Engineer: A cysteine sits amid the helical binding site of our target, a bacterial DUF1572 domain-containing protein.

The target sequence is: MTKSFIENYHADALSSFCNAKKLAERAIEQVSDEEFFATIDEEANSVALIVKHIAGNLRSRWSDFLTNDGEKADRNRDTEFELIEDTRASLMQFWEEGWQILFSAIEPLTEEDFSKTVTIRGEPHSIIEAINRQLTHYSYHVGQIVFLAKHFRSNEWKTLSIAKNRSAEFNQFVGSGKAGDKKGVEGGLDFSDRDGNP

The binder starts as this nanobody: QVQLQESGGGLVQPGGSLRLSCAASGSISGFQFMGWYRQPPGKQREWVATITDKGSTFYADSVKGRFAISRDNAKNTVYLQMNDLKPEDTAVYYCNALRNGRRSWGQGTQVTVSS

Predicted complex (target, then binder):
Amino acid sequence: MTKSFIENYHADALSSFCNAKKLAERAIEQVSDEEFFATIDEEANSVALIVKHIAGNLRSRWSDFLTNDGEKADRNRDTEFELIEDTRASLMQFWEEGWQILFSAIEPLTEEDFSKTVTIRGEPHSIIEAINRQLTHYSYHVGQIVFLAKHFRSNEWKTLSIAKNRSAEFNQFVGSGKAGDKKGVEGGLDFSDRDGNP
Amino acid sequence: QVQLQESGGGLVQPGGSLRLSCAASGSISGFQFMGWYRQPPGKQREWVATITDKGSTFYADSVKGRFAISRDNAKNTVYLQMNDLKPEDTAVYYCNALRNGRRSWGQGTQVTVSS
Repeated sequence: MTKSFIENYHADALSSFCNAKKLAERAIEQVSDEEFFATIDEEANSVALIVKHIAGNLRSRWSDFLTNDGEKADRNRDTEFELIEDTRASLMQFWEEGWQILFSAIEPLTEEDFSKTVTIRGEPHSIIEAINRQLTHYSYHVGQIVFLAKHFRSNEWKTLSIAKNRSAEFNQFVGSGKAGDKKGVEGGLDFSDRDGNP
Repeated sequence: QVQLQESGGGLVQPGGSLRLSCAASGSISGFQFMGWYRQPPGKQREWVATITDKGSTFYADSVKGRFAISRDNAKNTVYLQMNDLKPEDTAVYYCNALRNGRRSWGQGTQVTVSS
């Protein structure tokens, strides 16, 4: 009893989207509310902003998937990267709703539907191309979420380790005048790097 | 490999209700999706409803508001409550489970809606 290629692909695509969603959520669960909204610098996206972007894209791309480009006149891609009145709870609800839209769009696809084309940003795509495009897109954002989550936990460990174990050493370093022209924060970073911590 | 066994099908009058059950031979907590498809006479199999491992539910438009899917992980069972049944709901109903890019299917249970 051999499944068709389309049946196998359809099941694998659904499973792959589920896996991407689950990986992101496992990372998100590990960060505090403060870390969820934190940025590495002023130009970086927070976990919260990436969640908002994915959820907005899910809603736009997968609503009426077979007939809609997702580039309607009222879509504003720039506001997908702004956090105005969003909370962690509201963003995670928006996230869940977006994924439900995707799954509701893909689950009913038949083998006949896979012979159709859709338009994305004015360009024709096969159904397989459209699915692969979005799986790739969401997967690299999930990678960003995982990286940020791990960074914030690691950064906290580094900060606590440095402050607890190195206070006396740092004071001696500064008091000896060996800090040179470097200011406090830069001196602290240079001091930490000398340990060769991997 | 999980084995799925449907029950609860039968003959019912229009407007009636049925509750389908799908018993799994093992734990269902690891399946990404569980759900129901149906095959109407002379037609291809079509999606009906899905429930995720976190309890989120999705429905085909033709059954939304009339059907309700649920799962009981302790009993390794998925249910489909079907209300306000119509002649077009007549089909063989198949339970399915999705895990690791693969679907497992039950043998099906006949639902017939006829006056």

Analyst: All structures and binding outcomes here are computed, and none is measured. Numbering runs sequentially along each chain, without an antibody scheme. That cysteine, target Cys18, lies against the binder's CDR1 residues Gln32 and Phe33. Nearby, target Glu107 meets binder Tyr37, Trp47, Thr50 and Arg103.

Engineer: What happens with the binder replacements I28S, Q32I, L98F and R99L?

Analyst: The design scores far below the start, with no reliable placement. Isoleucine cannot reproduce Gln32's side-chain hydrogen bonds to target Ser15 and Asn19, and phenylalanine may crowd target Ala11 and Leu14, where CDR3's Leu98 rests. Their separate effects are unknown.

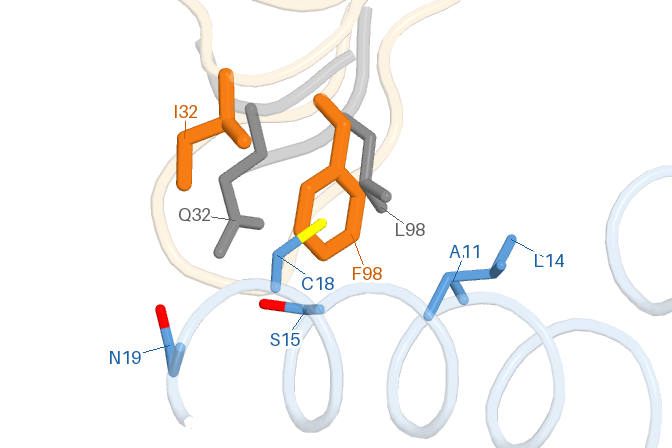
Q32I and L98F are overlaid on the earlier pose near target Leu14, Ser15 and Asn19, with old side chains gray, new ones orange and target residues blue. Each close-up shows one of several predicted models, with close polar atoms joined by dashes; only those that persist from model to model count as bonds in the text.

Engineer: And Q32T, F33R, R102D and R103K?

Analyst: A large predicted loss, without a trustworthy pose. Binder Phe33 covers target Leu14, Cys18 and Phe103, a nonpolar patch that probably suits arginine poorly, though the other replacements could also matter.

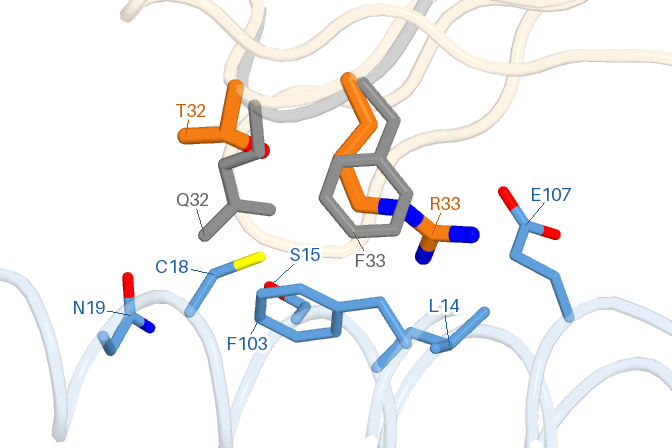
F33R and Q32T are overlaid near target Leu14, Cys18 and Phe103.

Engineer: What about Q32G alone?

Analyst: It is expected to reduce affinity sharply. Glycine gives up the hydrogen bonds to target Ser15 and Asn19 and the packing against Cys18, so this position seems to need a side chain that reaches the helix.

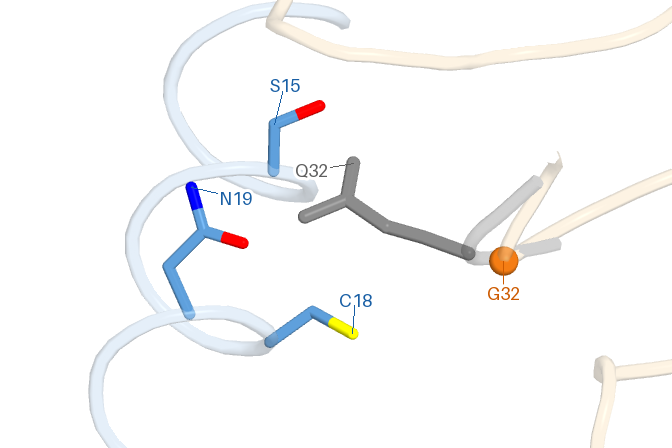
Q32G is shown beside target Ser15, Cys18 and Asn19.

Engineer: How do F33L, K54R, R102K and R103A fare?

Analyst: The predicted effect is strongly negative, and the pose is uncertain. Alanine cannot keep binder Arg103's salt bridge to target Glu107, while leucine offers the nonpolar patch less surface. Either could contribute.

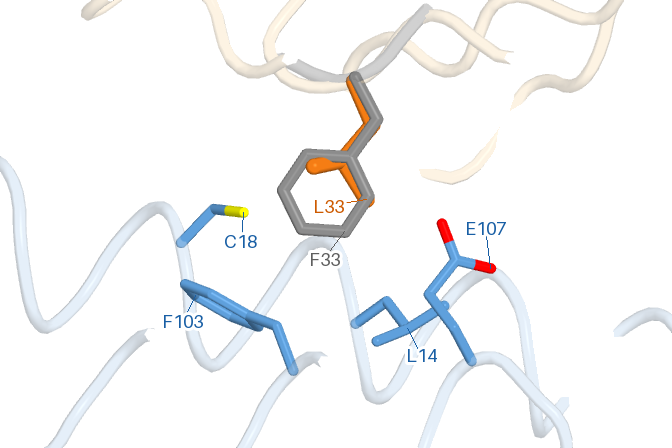
F33L is overlaid near target Leu14, Cys18 and Phe103.

Engineer: And R103K by itself?

Analyst: It scores far below the parent sequence, with no dependable pose. This CDR3 arginine pairs with target Glu107, and its backbone hydrogen-bonds to target Lys3. Lysine keeps the charge, which suggests that arginine's reach or flat guanidinium group matters.

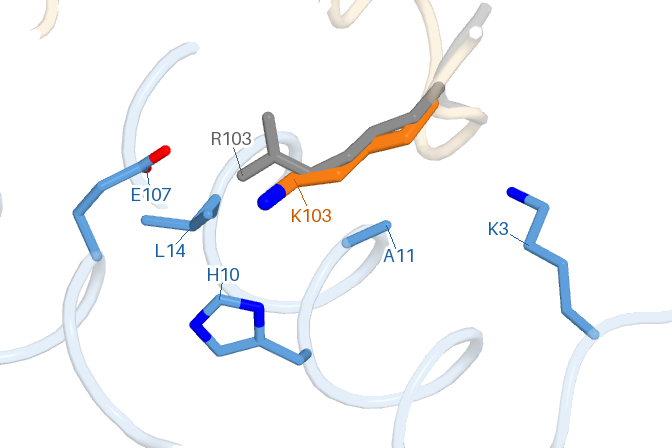
R103K appears with target Lys3, His10 and Glu107.

Engineer: What of F33K, F58S, N100R and R103D?

Analyst: They are predicted to be highly deleterious, leaving the placement unresolved. Aspartate may repel target Glu107, lysine brings charge to the nonpolar patch, and serine removes the CDR2 ring lying against target Gln100 and Phe103.

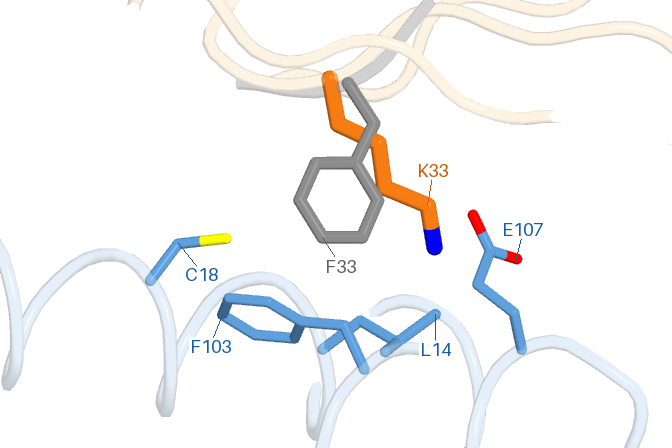
F33K is overlaid beside target Leu14, Cys18 and Phe103.

Engineer: How about K54L, F58Y, G101E and R102Y?

Analyst: This design scores below the parent sequence. Binder Leu54 trades a salt bridge with target Glu25 for packing against Lys22, while binder Tyr58 keeps the old ring's partners. In CDR3, Glu101 loses glycine's backbone hydrogen bond to target Ser15 and approaches target Asp12, where repulsion is a plausible cost.

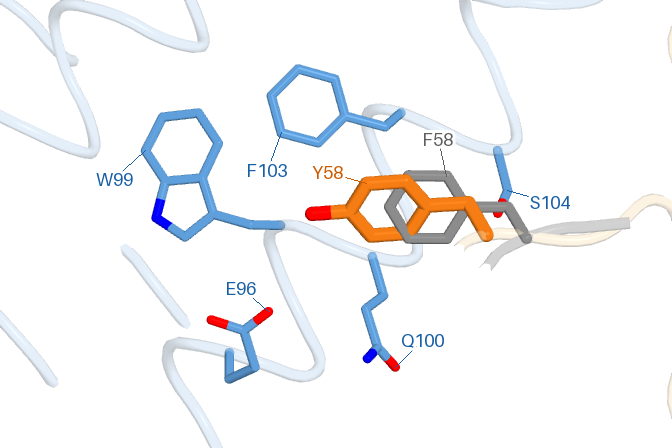
F58Y is shown with target Gln100 and Phe103.

Engineer: And F33G, S56Y, F58M and N100T?

Analyst: The predicted loss is large, and no convincing complex emerges. Both binder rings touching target Phe103 disappear, as does the serine that hydrogen-bonds to target Gln100. Lost packing may be responsible.

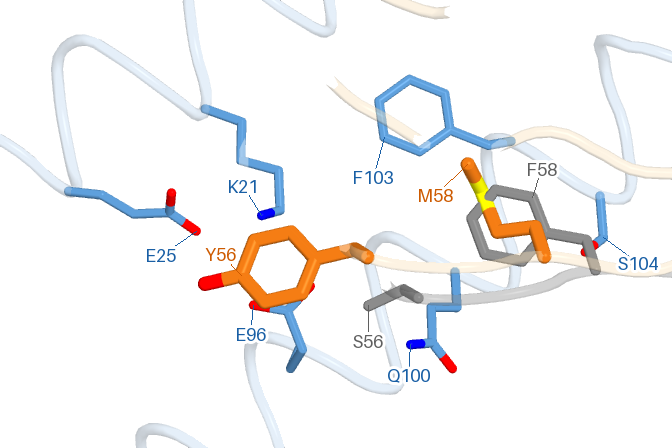
F58M and S56Y appear near target Glu96, Gln100 and Phe103.

Engineer: What does F33M do alone?

Analyst: It is predicted to be beneficial and enters the parent sequence. Methionine still touches target Cys18 and Phe103, though no longer Leu14 or Glu107. Binder Lys54 gains a salt bridge to target Glu96, and binder Leu98 reaches target Ser15. A flexible nonpolar chain may let the surrounding interface settle better.

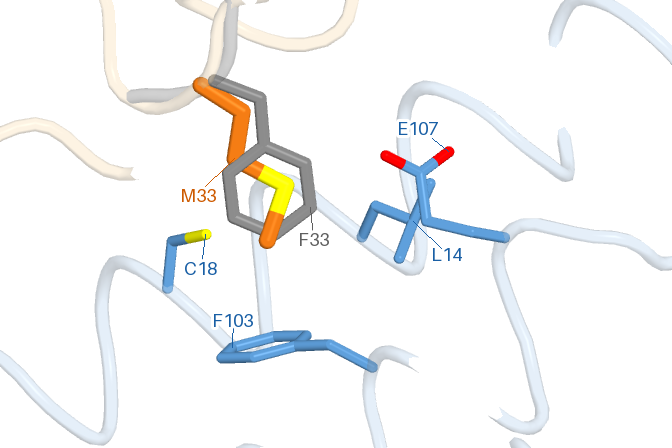
F33M is shown among target Leu14, Cys18, Phe103 and Glu107.

Engineer: On that background, what about K54I, S56P, G101Y and R103P?

Analyst: They are expected to reduce affinity greatly, and the pose is unreliable. The side chains forming salt bridges to target Glu25, Glu96 and Glu107 are gone, and the prolines may distort CDR2 and CDR3.

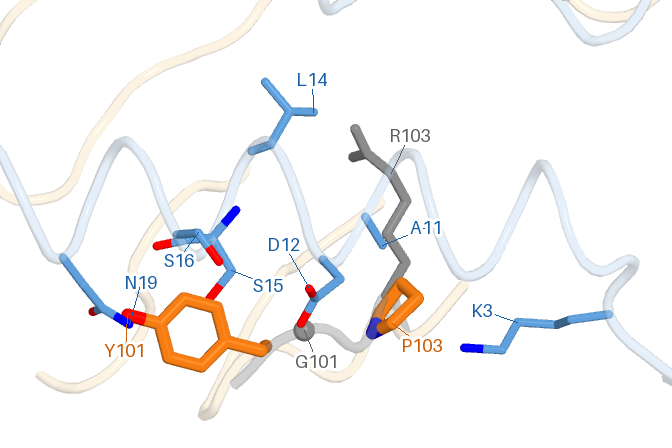
G101Y and R103P are overlaid near target Lys3, Asp12 and Ser15.

Engineer: And G30N, K54M, S56D and L98I?

Analyst: A predicted gain, so all four carry forward. Binder Met54 lies against target Lys22, giving up lysine's salt bridges but removing a positive charge beside target Lys21. Binder Asp56 now pairs with that lysine, despite nearby target Glu25 and Glu96. Binder Ile98 retains target Ala11 and Leu14, while binder Asn30 makes no lasting contact.

Better charge matching may help, but no replacement is isolated. Binder Arg103 also loses its salt bridge and now hydrogen-bonds to target His10, so its value probably extends beyond that ion pair.

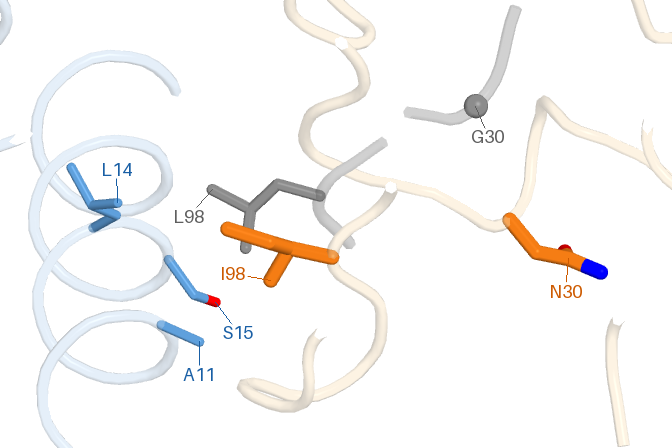
L98I and G30N are shown with target Ala11, Leu14 and Ser15.

Engineer: What follows from M33R, T50K, R102T and R103E?

Analyst: The design scores far below the new parent sequence and has no credible pose. Arginine again puts charge at the nonpolar patch, and the binder side chains that hydrogen-bond to target Glu107 and His10, Thr50 and Arg103, are both replaced. Any of these might hurt.

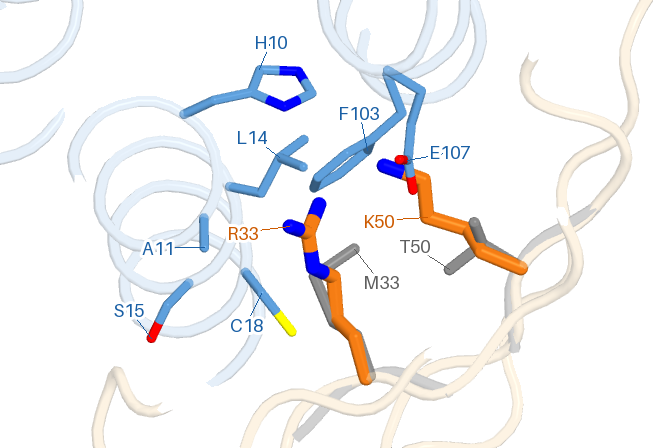
M33R and T50K are overlaid near target Cys18, Phe103 and Glu107.

Engineer: How about D53Y, F58W, Y59F and R103F?

Analyst: Their predicted effect is strongly negative, with the binding mode unclear. Aromatic rings replace binder Asp53, which pairs with target Lys22, and binder Arg103, which bonds to target His10. Added bulk apparently cannot make up for those polar contacts.

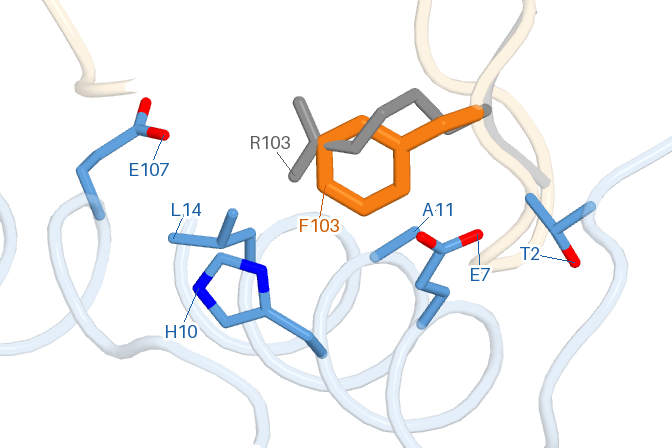
R103F is overlaid beside target His10, Leu14 and Glu107.

Engineer: And I28S, Q32L, T52N and R99L?

Analyst: They are expected to enhance affinity, and all join the parent sequence. Binder Leu32 exchanges glutamine's hydrogen bonds for packing across target Ser15, Cys18 and Asn19, suggesting that covering this surface is enough. Binder Asn52 touches target Cys18, as threonine does.

Binder Ser28 and Leu99 stay clear of the target. Both also occur in the first design, which points to Q32I or L98F as the problem there, although the background differs.

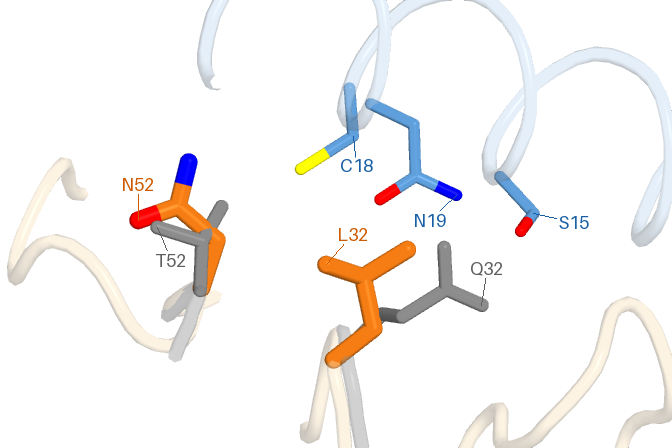
Q32L and T52N appear with target Ser15, Cys18 and Asn19.

Engineer: What about L32D, F58Q, I98M and G101Y?

Analyst: A large predicted loss. The nanobody shifts to another pose, with its Asp32 pairing with target Arg59, and its Met98 and Tyr101 touching target Phe94. These contacts seem a poor exchange for the original packing.

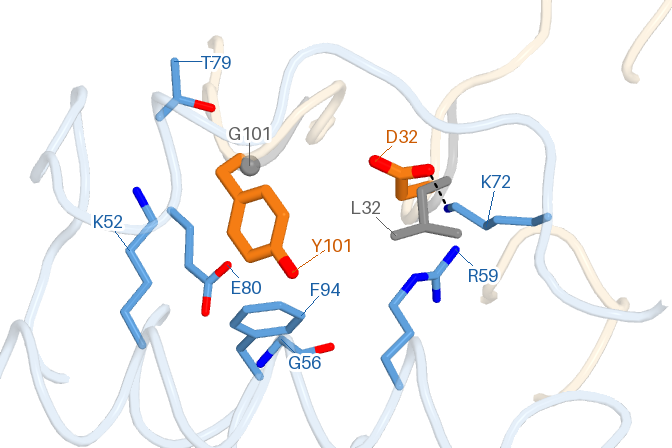
G101Y and L32D appear near target Lys52, Arg59 and Phe94, with the old binder overlaid on the new pose.

Engineer: And T50N, D56Y, F58T and I98Y?

Analyst: They are predicted to be strongly deleterious, with no settled placement. Binder Tyr56 cannot form a salt bridge to target Lys21, binder Thr58 lacks the ring covering target Phe103, and binder Tyr98 may crowd target Ala11 and Leu14.

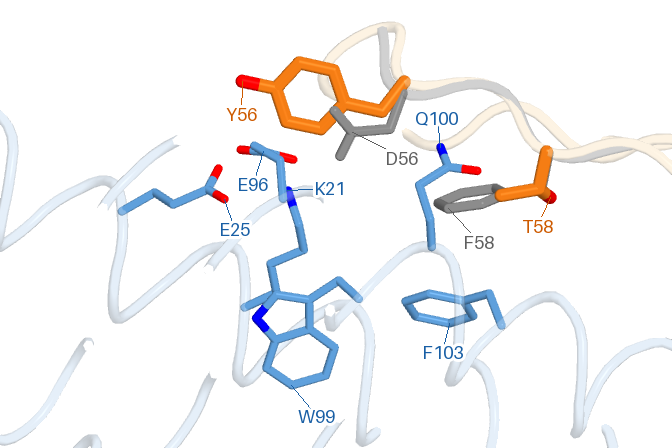
D56Y and F58T are overlaid near target Lys21, Gln100 and Phe103.

Engineer: Which design comes out best overall?

Analyst: The one carrying I28S, G30N, Q32L, F33M, T52N, K54M, S56D, L98I and R99L. It scores far above the start, with a confidently predicted interface.

Its sequence is: QVQLQESGGGLVQPGGSLRLSCAASGSSSNFLMMGWYRQPPGKQREWVATINDMGDTFYADSVKGRFAISRDNAKNTVYLQMNDLKPEDTAVYYCNAILNGRRSWGQGTQVTVSS

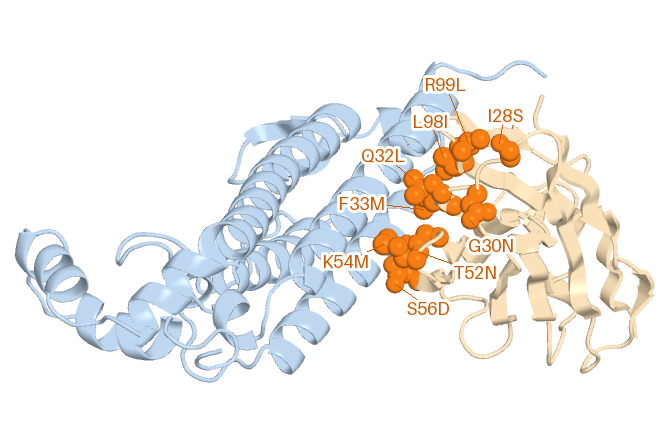
The final complex shows the target in pale blue and the binder in pale orange, with changed side chains as orange spheres.

Engineer: So what does this target want from a binder?

Analyst: The predictions favor a nonpolar center: binder Leu32 and Met33 around target Cys18, binder Phe58 against target Phe103, and binder Ile98 against target Ala11 and Leu14. Around it, they favor binder Asp53 and Asp56 facing target Lys22 and Lys21, hydrogen bonds from binder Tyr37 and Thr50 to target Glu107, and binder Arg103 beside target Lys3 and His10.

Single replacements give the firmest guidance: prefer methionine to phenylalanine at binder position 33, avoid glycine at 32, and keep arginine over lysine at 103. Combined replacements argue more tentatively against charge at 32 or 33, small polar residues at 58, aromatic bulk at 98, and an acid at 101.